Side-chain changes in a nanobody designed against RsfS

The starting design was a 122-residue nanobody modelled against the ribosomal silencing factor RsfS from Bacteroidota, with CDR3 lying across the target's strands and CDR1 and CDR2 meeting a helical patch. All structures and binding outcomes here were computed, and none was measured.

Target: MVLKKAEQQERLLQVVVLAMQAKKARKVTLLDLRNVEKAVCDYFVICHADSAPHIRSIAEEVEERVGTAVGEWPMRISGKENALWIVIDYFTVVVHVFSTAMREFYDLDSLWADAKRTEFPDED

Starting nanobody: QVQLQESGGGLVQPGGSLRLSCAASGFTFSNYDMYWVRQAPGEGREWVSVISANKNKTYYADSVKGRFTIARDNVKNTLYLLMDSLKSDDTAVYYCAAKHPYRIFFEEDLHWGQGTQVTVSS

Computed backbone of the complex, before any changes:
């Protein structure tokens, strides 16, 4: 019972990455924040795309796969209308789908440089 | 208490210029990313511009690039939006907003001003 929460979080991370890859998200990156001062959650999963429709489709795929495969729904979602930076809050895991420009501006990789970082290959 | 107060709005003819100001108090202004956001009647919010806490980075919506300039004065704790070549499409209420860089971006978690009306009419 105690270990099921950790297993569910790992499954959530895997499903998010797979959803991003399925929709051809660019530079899919996992930041492990668990030992980082000022962290507000356990993980960020970050990616980007170049158009608003593409950014929205990635976010929608994440929501759908997480709902069906993991049985979790977001606490909050922000940014769908403008699709410059969509944030999907799963409490301990926060998903970020950026436009390329917004990813460069906010540069979460550098802001959270003390996080353990895992990069996933782009799909062609 | 965090406070943001916009000023400098008004009525202006197409092609004209305005400078908006946002006076900030109740927080360490230099540590916050600062935003201009506008909302026209019957429209959603448009995120017009942001300037980073350290002034190294700015972003502009495509609709205002080349016409608007965001600036900040960390001594006076004031955010500015210099608007040139104004068009009727720029008519909106303009809000300033503040976010600490380490906070996750959710609109309800930002500190918001009260807004200032800009009307571009011939």
């Amino acid at each position: 019972m105690v270990l099921k929460k950790a297993e569910q979080q790992e499954r959530l991370l895997q499903v998010v990455v797979l959803a991003m890859q399925a929709k051809k998200a660019r530079k899919v990156t996992l930041l492990d924040l668990r030992n980082v001062e000022k962290a507000v959650c356990d993980y960020f999963v970050i990616c980007h795309a170049d158009s608003a429709p593409h950014i929205r489709s990635i976010a929608e795929e994440v929501e759908e796969r997480v709902g069906t495969a993991v049985g979790e729904w977001p606490m909050r979602i922000s940014g769908k209308e403008n699709a410059l930076w969509i944030v999907i809050d799963y409490f301990t895991v926060v998903v970020h789908v950026f436009s390329t420009a917004m990813r460069e501006f906010y540069d979460l990789d550098s802001l959270w440089a003390d996080a353990k970082r895992t990069e996933f290959p782009d799909e062609d | 208490q965090v406070q943001l107060q916009e000023s400098g709005g008004g009525l202006v003819q197409p092609g004209g210029s305005l400078r908006l100001s946002c006076a900030a108090s109740g927080f360490t202004f230099s540590n916050y990313d600062m935003y201009w956001v506008r909302q026209a009647p019957g429209e959603g919010r448009e995120w017009v511009s942001v300037i980073s806490a350290n002034k190294n980075k700015t972003y502009y919506a495509d609709s205002v690039k080349g016409r608007f300039t965001i600036a900040r004065d960390n001594v006076k704790n004031t955010l500015y939006l210099l608007m040139d070549s104004l068009k009727s499409d720029d008519t909106a209420v303009y809000y300033c907003a503040a976010k600490h860089p380490y906070r996750i971006f959710f609109e309800e978690d930002l500190h918001w001003g009260q807004g200032t009306q800009v009307t571009v009419s011939s």

Numbering runs sequentially along each chain, not by an antibody scheme. In CDR3, Tyr102, Ile104, Phe105 and Phe106 covered a largely hydrophobic surface, while Glu108 and Asp109 formed salt bridges with target Arg76. CDR2 gathered around the target's own Phe105, and Tyr35 of CDR1 hydrogen-bonded to target Tyr106. This design was the first template, meaning the best design so far, from which each variant was made.

The first change, Y102K, replaced the CDR3 ring lying against target Lys38, Leu111 and Trp112. Predicted binding was essentially unchanged. Lysine kept the Leu111 and Trp112 contacts, probably through its aliphatic stem, but the template retained tyrosine.

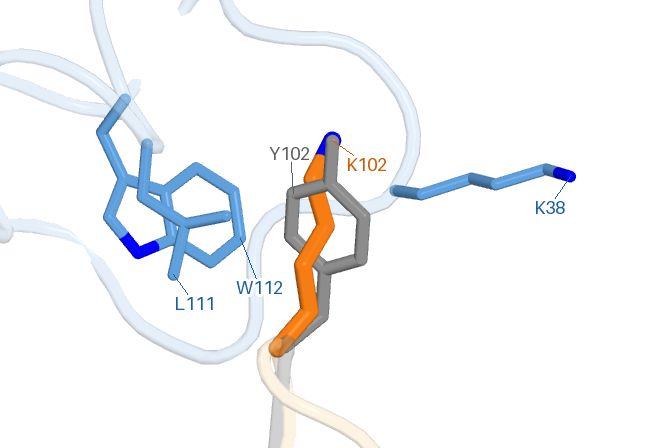
Y102K beside target Lys38, Leu111 and Trp112, with the old side chain gray, the new one orange and target residues blue. These views use one predicted model apiece and draw its polar contacts as dashes; the text goes by what most predictions agree on, which may be fewer bonds.

In CDR2, S52E altered a serine resting on target Phe105. The variant scored far below the template and could not be placed reliably. A longer, charged side chain may have been hard to accommodate against that ring.

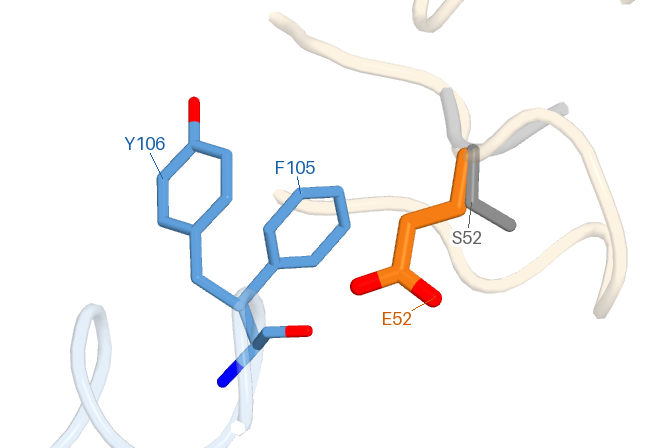
S52E laid onto the earlier pose, with target Phe105 and Tyr106.

D33N neutralized a CDR1 aspartate that only grazed target Tyr106. The predicted loss was large, and no dependable pose emerged. So faint a contact did not explain the result.

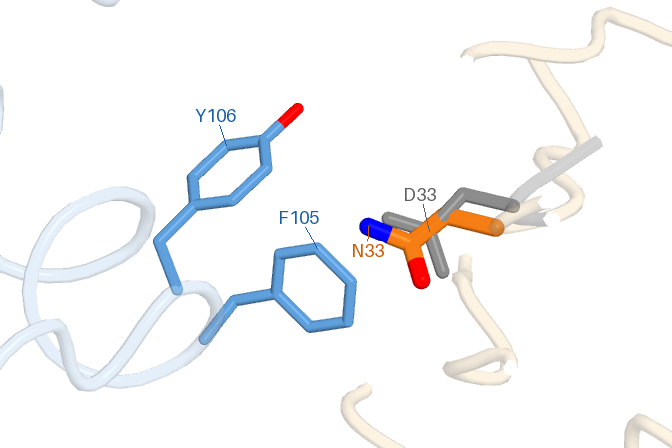
D33N near target Phe105 and Tyr106.

Y102P again removed the ring from target Lys38, Leu111 and Trp112. It scored about level with the template and was not adopted. Proline merely brushed Leu111 and Trp112, while framework Trp47 gained contact with target Leu84, possibly compensating.

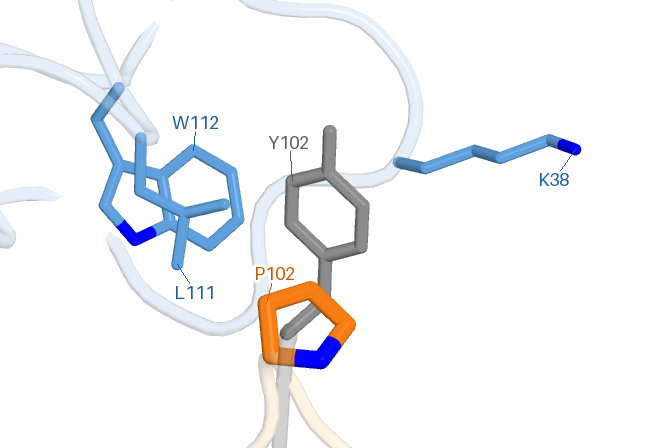
Y102P with target Lys38, Leu111 and Trp112.

Y102I offered the same three target residues a branched aliphatic side chain. It underperformed in silico, leaving the pose uncertain. Since lysine and proline were tolerated, isoleucine's branching near the backbone seemed a likelier cause than loss of the ring.

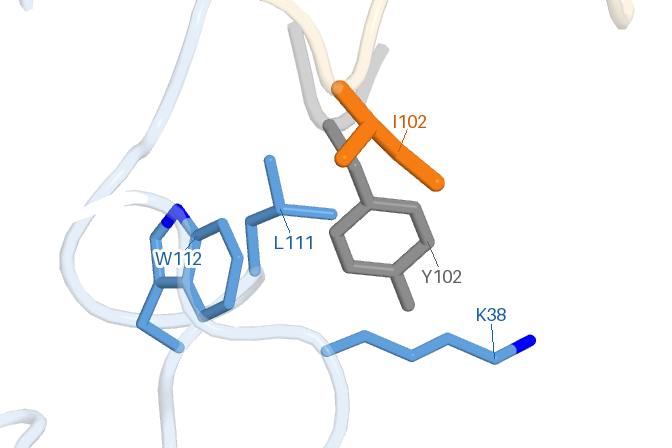
Y102I with target Lys38, Leu111 and Trp112.

I104L reshaped the CDR3 side chain nestled against target Val40, Phe44 and Val94. Predicted binding improved, and this became the template. Leucine kept all three partners. Binder Pro101 now met target Leu111, binder Phe106 reached Ile77, and binder Phe105 made a backbone hydrogen bond to Ser78, although framework Arg45 lost its own to Asn82. Moving the branch outward may have let the loop settle more closely.

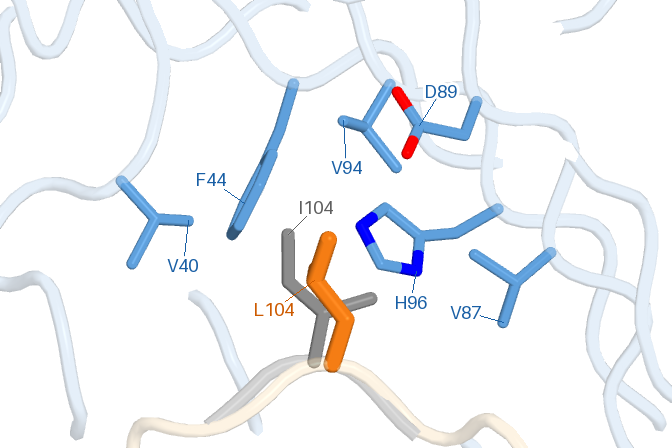
I104L among target Val40, Phe44, Val87, Asp89, Val94 and His96.

D33H/E107S replaced two acidic residues that lightly touched target Tyr106 and Ser78, respectively. The pair fell far below the template, with no trustworthy pose to suggest which change was responsible.

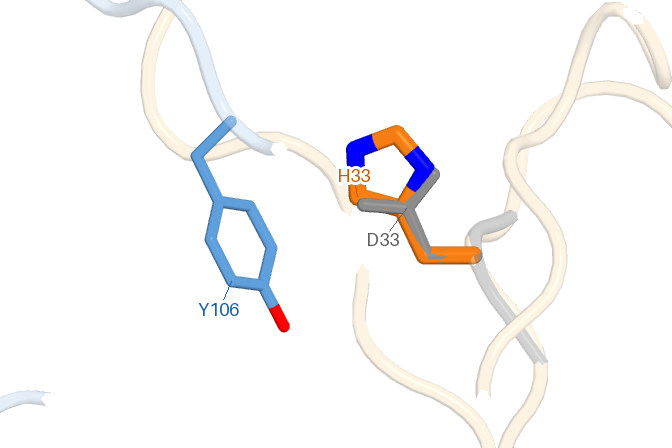
D33H laid onto the earlier pose, beside target Tyr106.

F105P exchanged the CDR3 phenylalanine that leaned on target Trp85 and bonded through its backbone to Ser78. The predicted gain was large, and the change was carried forward. Proline preserved both interactions and added target Val87, though binder Leu104 lost Val40. Its ring probably held the backbone in a shape suited to the strands while supplying a compact nonpolar surface.

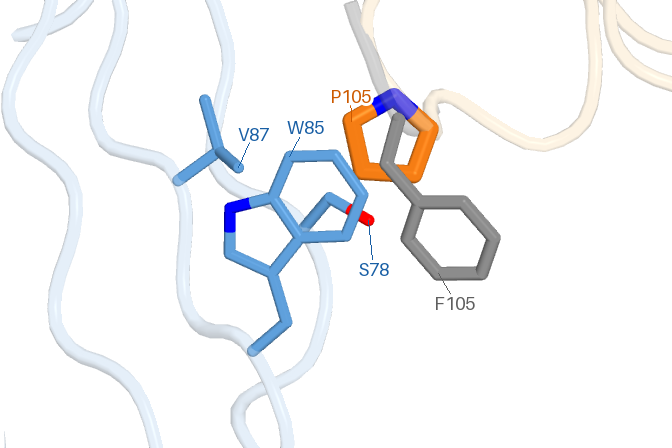
F105P against target Ser78, Trp85 and Val87.

Y35I/P105L changed both the tyrosine bonded to target Tyr106 and the proline on Ser78, Trp85 and Val87. Predicted binding was sharply reduced. Ile35 found no stable partner, and Leu105 lost Val87. New framework contacts from Arg45 and Trp47 apparently did not make up the difference, and either change could have contributed.

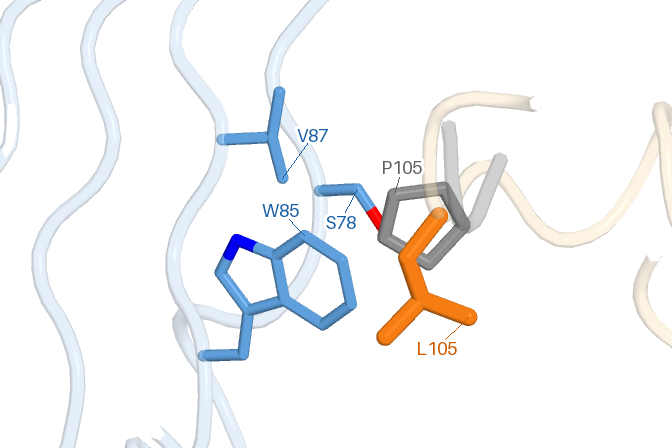
P105L with target Ser78, Trp85 and Val87.

P105F/L110M returned that proline to phenylalanine and altered a CDR3 leucine with no lasting target contact. It underperformed by a wide margin in silico. Phenylalanine held target Ser78 and Trp85 but not Val87, and Met110 remained unengaged. This fitted the earlier preference for proline, although a cost from methionine could not be excluded.

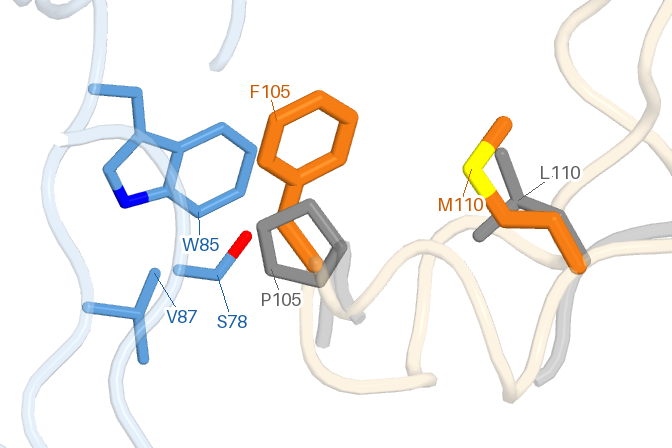
P105F/L110M with target Ser78, Trp85 and Val87.

K99D/P105L changed two CDR3 residues that both touched target Trp85. A large predicted loss followed, and the model gave no reliable placement. Reversing a charge, freeing the backbone, or both may have disturbed the loop.

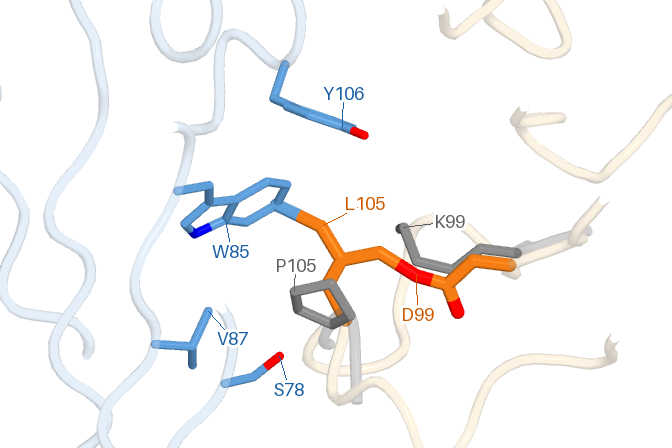
K99D/P105L with target Ser78, Trp85, Val87 and Tyr106.

P105N/F106G replaced the proline together with its neighbour, which spanned target Arg76, Ile77, Ser78, Val87 and Asp89. This scored far below the template and yielded no convincing pose. The pair presumably removed much of the packing surface while making CDR3 more flexible.

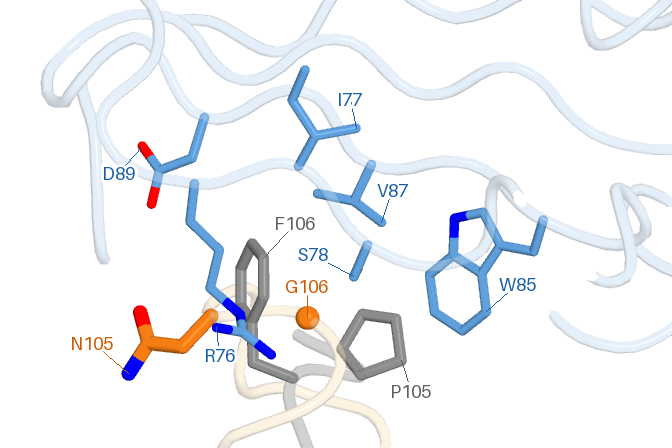
P105N/F106G with target Arg76, Ile77, Ser78, Trp85, Val87 and Asp89.

D33F/A53G changed the aspartate at the edge of target Tyr106 and a CDR2 alanine with no consistent contact. The variant outperformed the template in silico and replaced it. Phe33 lay against target Phe105 and Tyr106, while Gly53 made no stable contact. Aromatic packing was a plausible reason, and one that asparagine could not supply and the more polar histidine might supply poorly. Glycine could also have helped by relaxing CDR2, since neither change was tested alone.

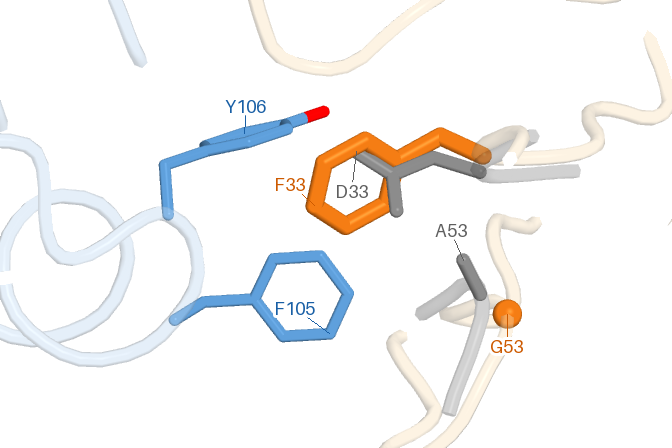
D33F/A53G with target Phe105 and Tyr106.

Y102H/L104N altered the tyrosine on target Lys38, Leu111 and Trp112 and the leucine on Phe44 and Val94. Predicted binding dropped steeply, and the pose became uncertain. An amide would likely suit that hydrophobic patch poorly, but the histidine's share was unknown.

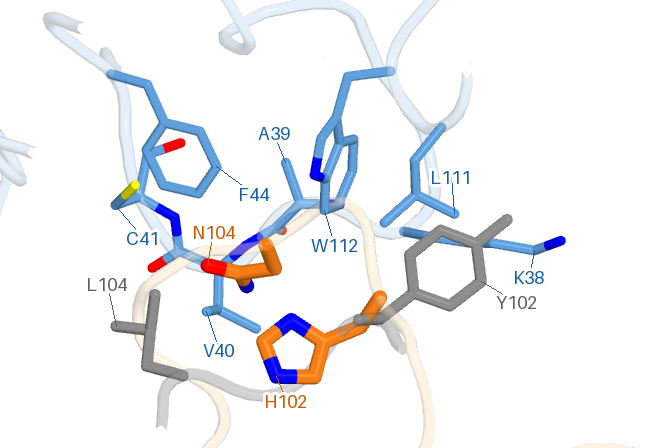
Y102H/L104N laid onto the earlier pose, with target residues including Lys38, Phe44, Leu111 and Trp112.

Y59F/P105Q removed the hydroxyl from a CDR2 tyrosine touching target Leu84, Met102 and Phe105, and replaced the proline on Trp85 and Val87. The result was a large predicted loss. The pose shifted, with Gln105 taking over target Phe44 and Val94 and Leu104 moving to target Tyr106. Phe59 traded target Leu84 for Ala101, and binder Lys99 left Trp85. CDR3 appeared to have slipped out of register, though neither change could be singled out.

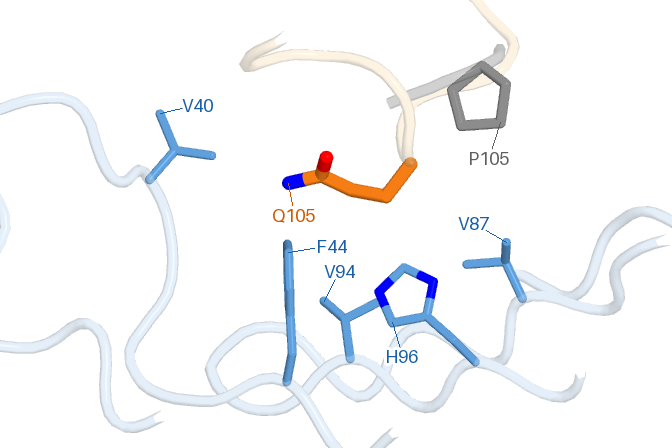
P105Q with the old binder laid onto the new pose, near target Val40, Phe44, Val87, Val94 and His96.

P101V/Y102E changed adjacent CDR3 residues that shared target Leu111, the tyrosine also reaching Lys38 and Trp112. It scored far below the template. Both new side chains made only glancing contacts, and binder Lys99 lost target Trp85. A looser backbone or a carboxylate beside nonpolar residues may have weakened this edge of the interface.

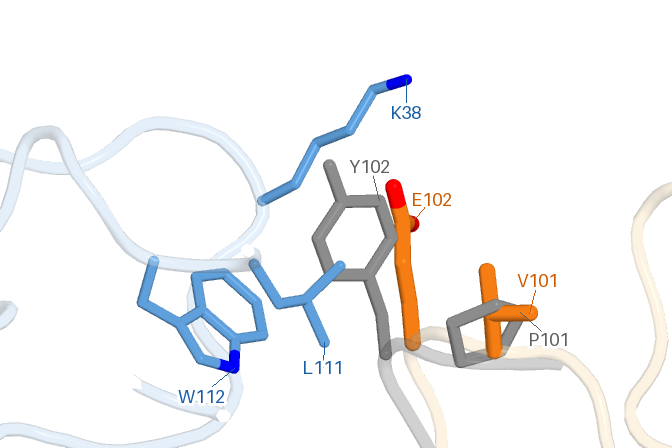
P101V/Y102E with target Lys38, Leu111 and Trp112.

K55G/P105F changed a CDR2 lysine without a regular partner and the proline on target Ser78, Trp85 and Val87. Predicted binding was greatly reduced, with no reliable pose. Loss of the proline's constraint was again plausible, although glycine may have added to the cost.

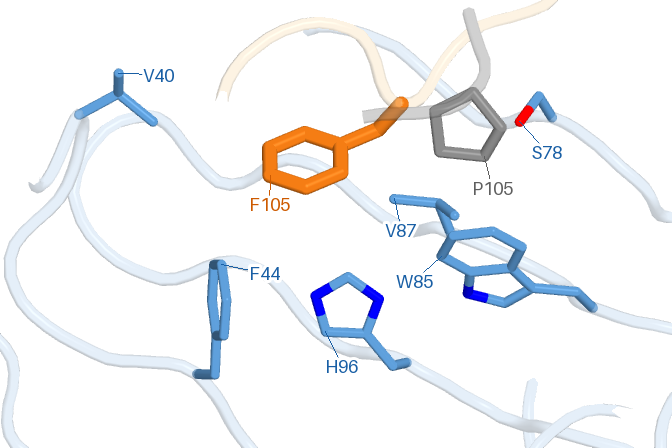
P105F near target Val40, Phe44, Ser78, Trp85, Val87 and His96.

The best design overall carried D33F/A53G/I104L/F105P. It scored far above the starting nanobody, and its interface was predicted with confidence.

Final nanobody: QVQLQESGGGLVQPGGSLRLSCAASGFTFSNYFMYWVRQAPGEGREWVSVISGNKNKTYYADSVKGRFTIARDNVKNTLYLLMDSLKSDDTAVYYCAAKHPYRLPFEEDLHWGQGTQVTVSS

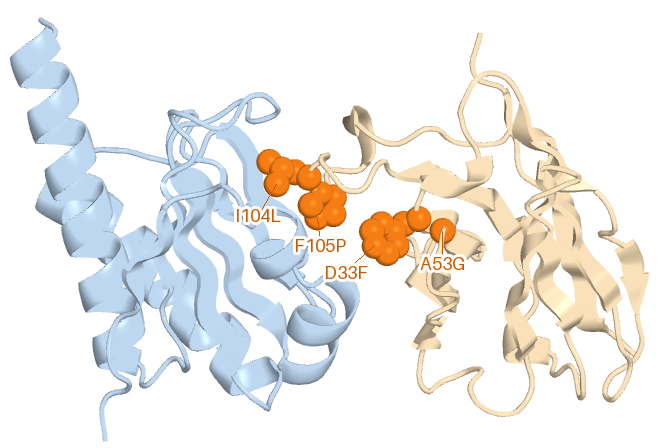
The final complex, with the target pale blue, the binder pale orange and side chains that differ from the start as orange spheres.

Against this target, the predictions favored a nonpolar, conformationally restrained CDR3 across the strands. That meant leucine at binder position 104 against target Phe44 and Val94, and proline at 105 against Trp85 and Val87, its backbone bonded to Ser78. Beside them, binder Phe106 supplied a broad aromatic surface, and Glu108 and Asp109, which were never varied, paired with target Arg76. At the helical patch around target Phe105 and Tyr106, the favored design used aromatic residues, with Phe33 (introduced alongside Gly53), hydrogen-bonding Tyr35 and Tyr59. Binder position 102 was more permissive, accepting lysine or proline in the starting design, though not isoleucine.

The predictions argued against glutamate at binder position 52 and asparagine at 33. With less certainty, because the changes came in pairs, they also disfavored making 104 polar, stripping the rings from 35 or 106, or disturbing Lys99 and Pro101. Every variant that gave up Pro105, always with a second change, showed a large predicted loss.